User: The target is a limonene-1,2-epoxide hydrolase domain-containing protein from Alphaproteobacteria.

Target sequence: MMTNRDQALAFIELWSRRDLDAILAAMTDDCFYHNIPWPPLVGRDAIREGLAMFVGDAEAIDWRVLHAAETPDGAVLTERLDRFLIKGQWIEMPVMGTFELRDGLIARWRDYFDAAQFQQAMAALA

Starting antibody Fv, each chain numbered sequentially: VH: QVQLVQSGAEVKKPGSSVKVSCKASGGSLTYLIIHWVRQAPGQGLEWIGRIIFYNGNTNYNQKFKGRATITADKSTSTAYMELSSLRSEDTAVYYCARRFYLFGELKFYWGQGTLVTVSS VL: QIQLTQSPSSLSASVGDRVTITCSASSSVYAVYWYQQKPGKAPKAWIYYTSYLVSGVPSRFSGSGSGTDYTLTISSLQPEDFATYYCQQDHRGPRTFGGGTKVEIK

Folding the sequences together gives this model.
């Protein structure tokens, strides 16, 4: 039986396939997904709309988990280096993320990162 | 730039059907979702349904009881909404709409609207 | 399906007045969106996820609420704020809109 930690790690690894349908299928239908610097996305339709450019335009996604822990109440905390290949250039973002699961699916997901660092990296792709 | 361009106004008789198109351009189109909303004269907004282009999946407002059919042509990035068994109360402006994030900013786009008039 | 009830359905106010519009959901939602619509025009997104202003929306607008009760507030009404305002939810099931609140300037 997989722990919540194992399930969150498997979800993170799923992103390397860049299959948005598979990613959404691993979430609850009312999933709360929040990139903290930006407005939250709630529900599979909103999440799909919000991720379409990112997943569709990335040439590769390589999210590296540096540390992961599960709290006594089952939340999963991760420290990651999220790597994306866009327009032939790797962008690397340090991220702290939290995951809460319901019935083996991601129900709430928050990622904390430096939005200015992300915006600078994306602007450099020009 | 992101645009949604709809087909032109239509005048229809009761009992017939209408098919409105909405062509999307700009931004990422791989996982495009198009929503359809209508507004009768002097009335509020009413959601009809939506389609996910990638897999053709649709979801509808129950009020339209199988009278609405939403389809998509991925090769032209065009959504269609067909409404059958038209009645006078179906007279409305029909809008298509989408939203997506662009570098952390949430963007909203509406088509220009298509007036459908149902009269005898 | 979740019903959204807006109140009032219309109001008249003077330039400079504080205006509050409410949106009540028949069951709990995570957030609402607000749209501004002027006659003959498509709606414009105005506030998303309850309290985030769309780029270009004046700071005199604000949104708040949680659960079933949400508000849009105009702190000092201006002549250009004459419009109909709609709330909308897409939490679960079909998206639904409130009936609209028409704001008229005296």

Model: The structures and effects here are computational: prediction, not an assay, settles each outcome.

User: The first mutant has tryptophan in place of VH Leu102, which touches target Met53, and arginine in place of VL Tyr52, which lies against target Pro39 and Pro40. Is predicted binding impaired?

Model: Yes, impaired. No reliable pose emerges, and the two changes' effects can't be separated. The starting design remains the parent.

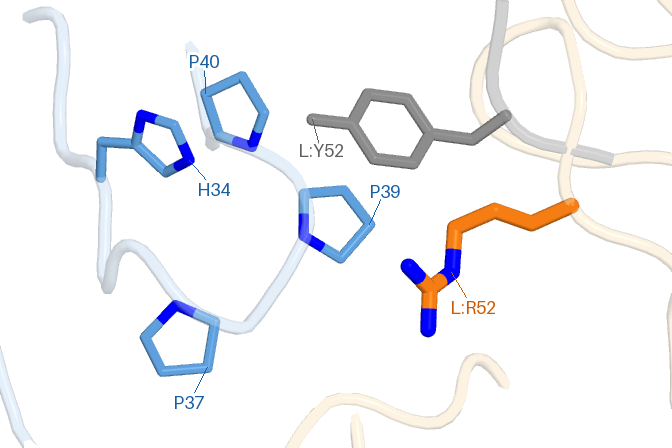
Arginine in place of VL Tyr52 near target Pro39 and Pro40, with the old side chain gray, the new orange and target residues blue. Dashes in these pictures mark polar contacts in a single prediction; the text counts only contacts that most of the models share.

User: VH Arg99 forms a salt bridge with target Glu49. Is a mutant with asparagine in its place predicted to bind worse than the parent?

Model: Yes, worse. Its pose is uncertain, but a short, neutral asparagine cannot keep the charge pair, which may explain the loss.

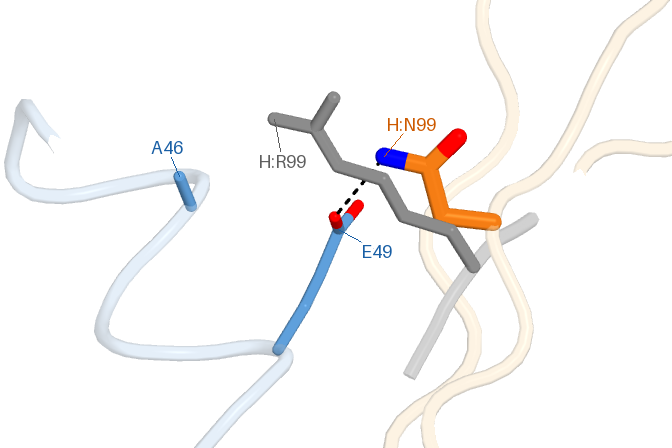
Asparagine in place of VH Arg99, near target Ala46 and Glu49.

User: With only valine in place of VL Tyr52, the ring against target Pro39 and Pro40, how well should the antibody bind?

Model: Probably far less well, with no dependable pose predicted. Aromatic rings stack well on proline, and valine likely lacks the reach and flat face.

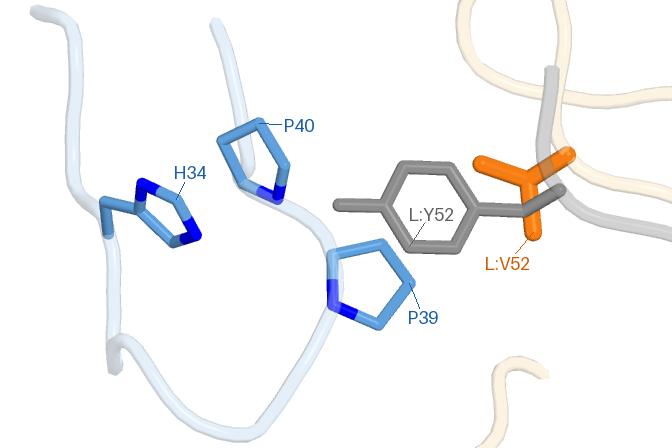
Valine in place of VL Tyr52, near target Pro39 and Pro40.

User: VH Phe103 touches target Met122. What consequence does arginine in its place have?

Model: Predicted binding becomes much weaker, and the pose is unsettled. A charged group presumably suits the greasy methionine poorly.

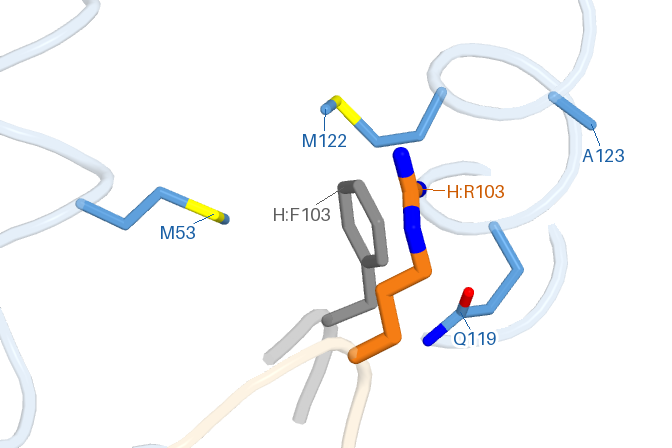
Arginine in place of VH Phe103, laid onto the parent's pose near target Gln119 and Met122.

User: VL Pro94 has no lasting target contact. Is binding impaired by isoleucine in its place?

Model: Not at all; it's predicted to be enhanced, and this mutant becomes the parent. Isoleucine has no lasting contact either, and VH Arg50 stops packing against target Asp45, so the contacts don't explain the gain.

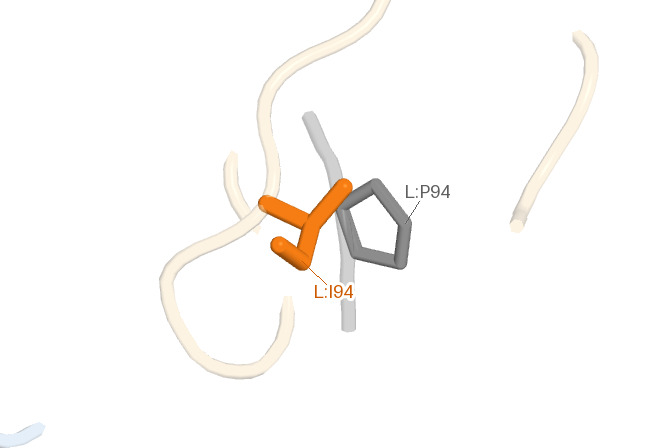
Isoleucine in place of VL Pro94.

User: Is the mutant with glutamine in place of VH Phe103, target Met122's partner, worse than this parent?

Model: Yes, far worse in the prediction, with no trustworthy pose. Since neutral glutamine suffers as arginine does, the lost hydrophobic ring is a likelier cause than charge.

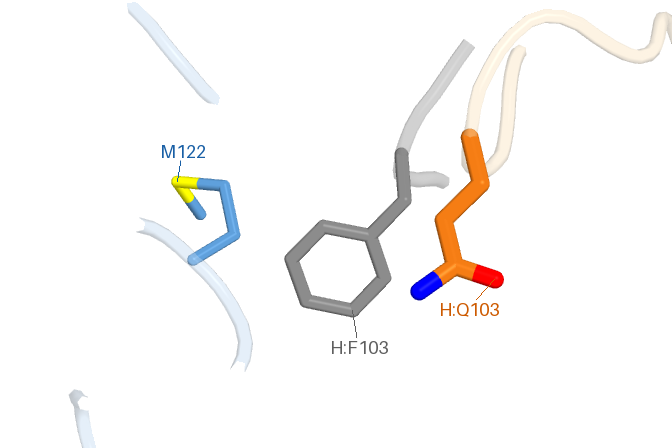
Glutamine in place of VH Phe103, near target Met122.

User: VH Phe100 rests on target Met53. With methionine in its place, how well is the antibody expected to bind?

Model: Probably about as well as before, so the parent stays. Methionine makes no steady contact, while VH Asn55 gains a hydrogen bond to target Asp21, perhaps compensating.

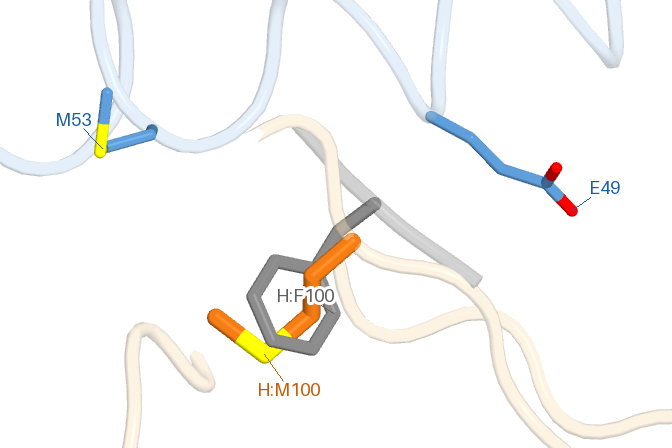
Methionine in place of VH Phe100, near target Glu49 and Met53.

User: VH Tyr54 leans on target Asp21. What does serine in its place do?

Model: Predicted binding becomes stronger, and the change is kept. Serine hydrogen-bonds to Asp21, VH Tyr31 gains hydrogen bonds to the target backbone at Arg18 and Leu20, and VH Ser28 meets target Gly56. A small hydroxyl side chain probably suits the carboxylate and lets the neighboring loop settle closer.

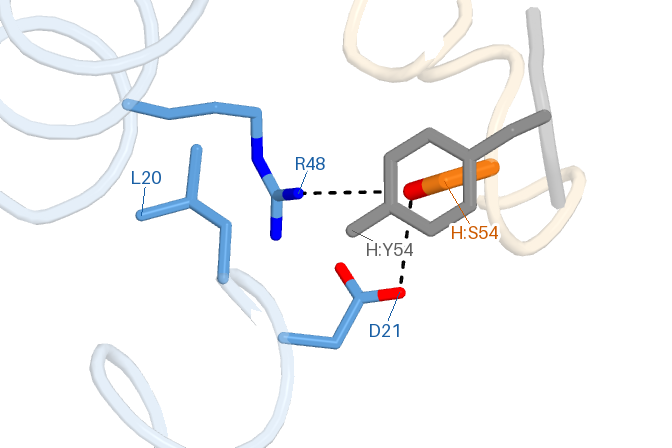
Serine in place of VH Tyr54, near target Leu20, Asp21 and Arg48.

User: Next come valine in place of VH Ile52, which touches target Arg48, and methionine in place of VH Phe100, which touches target Met53. Is binding impaired?

Model: No, modelled binding is enhanced, and both carry forward. Valine still meets Arg48, while methionine has no steady partner. VH Tyr31, Ile33 and Leu102 gain contact with target Arg48, Asp45 and Met53, respectively. Target Gly56 loses VH Ser28, and target Glu49 loses a hydrogen bond from VH His35 and a salt bridge from VL Arg95. The interface seems to resettle, and neither change can be credited alone.

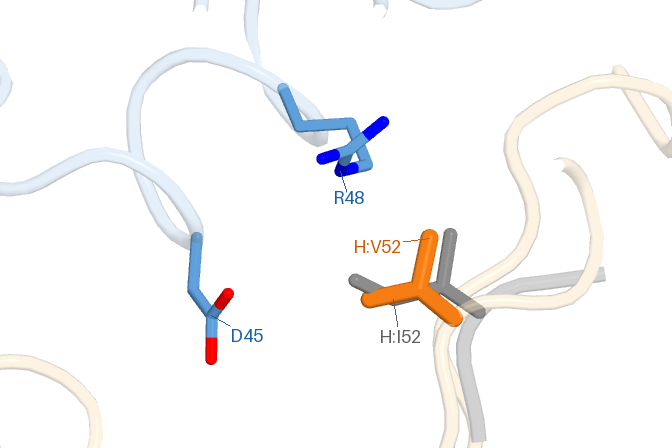
Valine in place of VH Ile52, near target Asp45 and Arg48.

User: VH Asn55 touches and hydrogen-bonds to target Asp21. Is a mutant with tyrosine in its place worse than the parent?

Model: Yes, it's predicted to be worse. Tyrosine still touches Asp21 but bonds to its backbone instead. The compact amide probably serves the acidic side chain better.

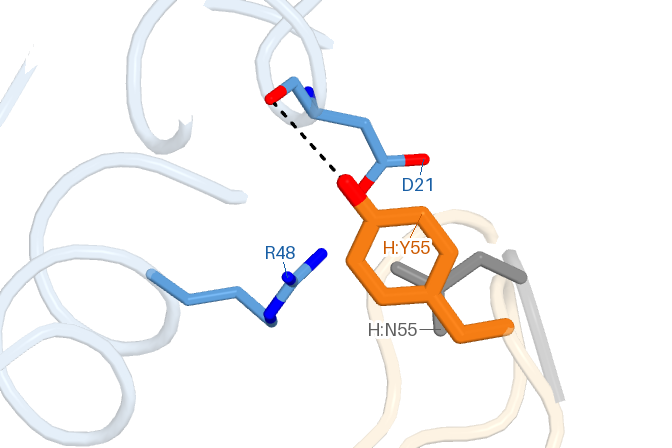
Tyrosine in place of VH Asn55, near target Asp21 and Arg48.

User: Take isoleucine in place of VH Val52, against target Arg48, plus glutamate in place of VL Tyr30, against target Asp30 and Val42. How well is this predicted to bind?

Model: Probably about as well as before, and neither is kept. Isoleucine retains Arg48, and glutamate retains only Val42. VL Asp90 also comes near the like-charged target Asp45. The tyrosine ring seems dispensable in this pairing.

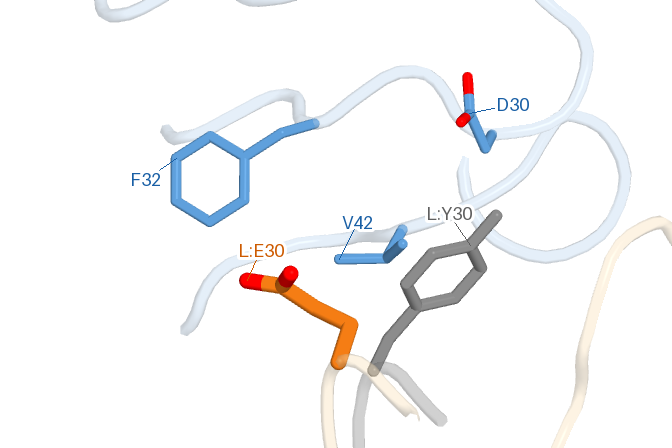
Glutamate in place of VL Tyr30, near target Asp30, Phe32 and Val42.

User: VH Ser28 touches target Ala52 and Met53 and hydrogen-bonds to the Ala52 backbone. What consequence does glycine in its place have?

Model: Essentially none; computed binding is unchanged, and serine stays. Glycine only grazes those residues, but VH His35 regains its hydrogen bond to target Glu49, possibly offsetting the loss.

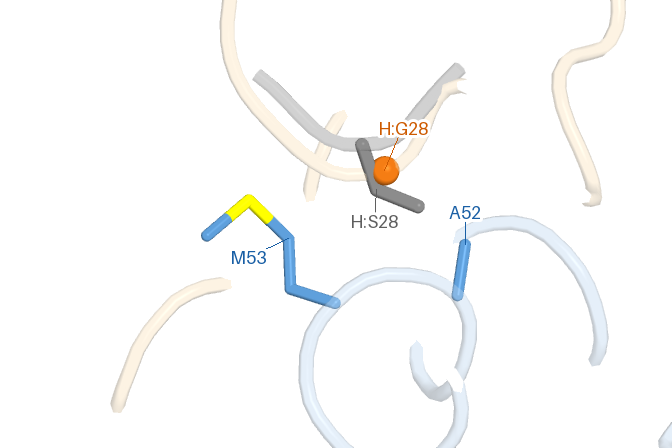
Glycine in place of VH Ser28, near target Ala52 and Met53.

User: VH Ser54 now hydrogen-bonds to target Asp21 and Arg48. Is binding impaired by tyrosine in its place?

Model: Yes, predicted binding is greatly impaired. Tyrosine rests on Asp21 without either bond. VH Tyr31 loses its bond to the target's Leu20 backbone and its Arg48 contact, and VH Ile33 leaves target Asp45. The bulky ring probably props this region apart.

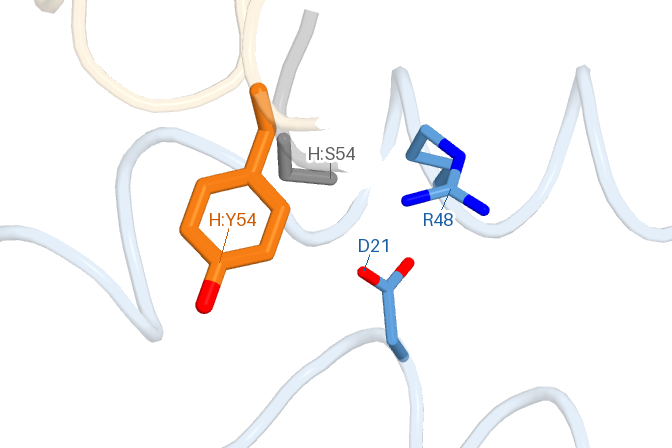
Tyrosine in place of VH Ser54, near target Asp21 and Arg48.

User: VH Phe108 has no consistent target contact. Is a mutant with serine in its place worse than the parent?

Model: No, it's predicted to be better and becomes the parent. Serine has no consistent contact either, but VH Phe103 gains target Trp38 and Gln119, and its backbone hydrogen-bonds to Trp38. VH Arg99 loses its salt bridge to target Glu49, and VH Leu102 leaves target Met53. The benefit is probably indirect, through a shift of the CDR-H3 loop.

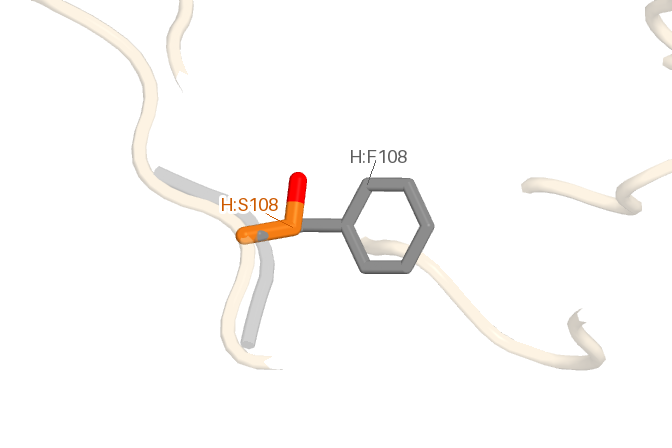
Serine in place of VH Phe108.

User: With just isoleucine in place of VH Val52, which touches target Arg48, how good is predicted binding?

Model: Probably about as good as before, so valine stays. Isoleucine also touches Arg48, while VL Arg92 loses its salt bridge to target Asp30. The extra methyl group appears to matter little.

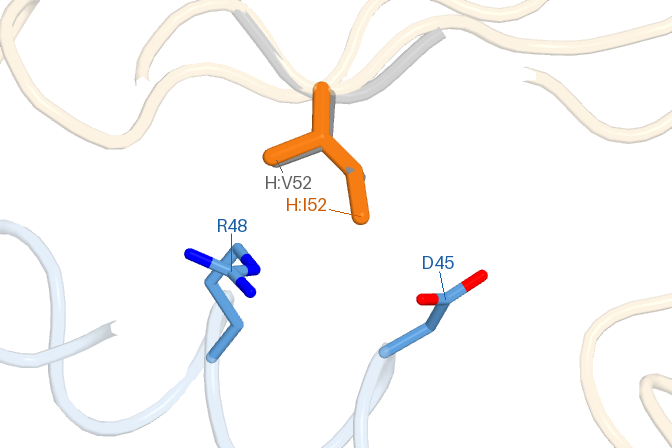
Isoleucine in place of VH Val52, near target Asp45 and Arg48.

User: Which design is best overall?

Model: The current parent, predicted to bind far better than the start. It carries VH Val52, Ser54, Met100 and Ser108, and VL Ile94.

Its sequence: VH: QVQLVQSGAEVKKPGSSVKVSCKASGGSLTYLIIHWVRQAPGQGLEWIGRIVFSNGNTNYNQKFKGRATITADKSTSTAYMELSSLRSEDTAVYYCARRMYLFGELKSYWGQGTLVTVSS VL: QIQLTQSPSSLSASVGDRVTITCSASSSVYAVYWYQQKPGKAPKAWIYYTSYLVSGVPSRFSGSGSGTDYTLTISSLQPEDFATYYCQQDHRGIRTFGGGTKVEIK

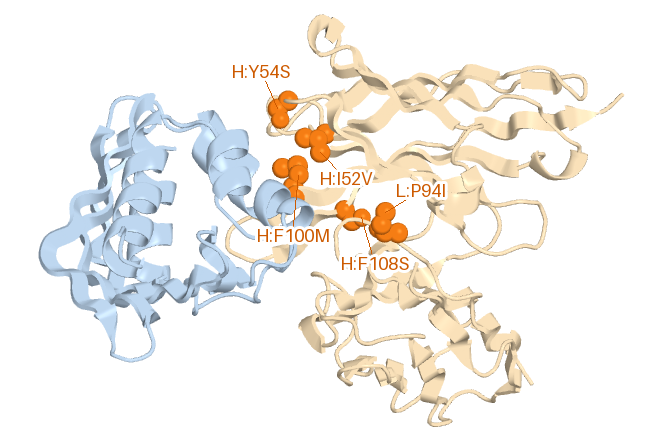
The whole final complex, target pale blue and binder pale orange, with side chains that differ from the start as orange spheres.

User: What does this target want from a binder?

Model: The predictions favor aromatic rings on two nonpolar patches: VH Phe103 against target Trp38, Phe118 and Met122, and VL Tyr52 against target Pro39. At target Asp21 they favor compact hydrogen-bonding residues, VH Ser54 and Asn55. Valine or isoleucine at VH 52 suits target Arg48.

Arginine is preferred to asparagine at VH 99, beside target Glu49, although that salt bridge is absent from the best design. There, VH Arg50 pairs with target Asp45, VL Arg92 pairs with target Asp29 and Asp30, and VH Tyr31 bonds to the target backbone, but no mutant tests these. VL Ile94 and VH Ser108 are favored without steady target contact.

The predictions argue against polar replacements for VH Phe103, giving up the ring at VL 52, and bulky tyrosine at VH 54 or 55.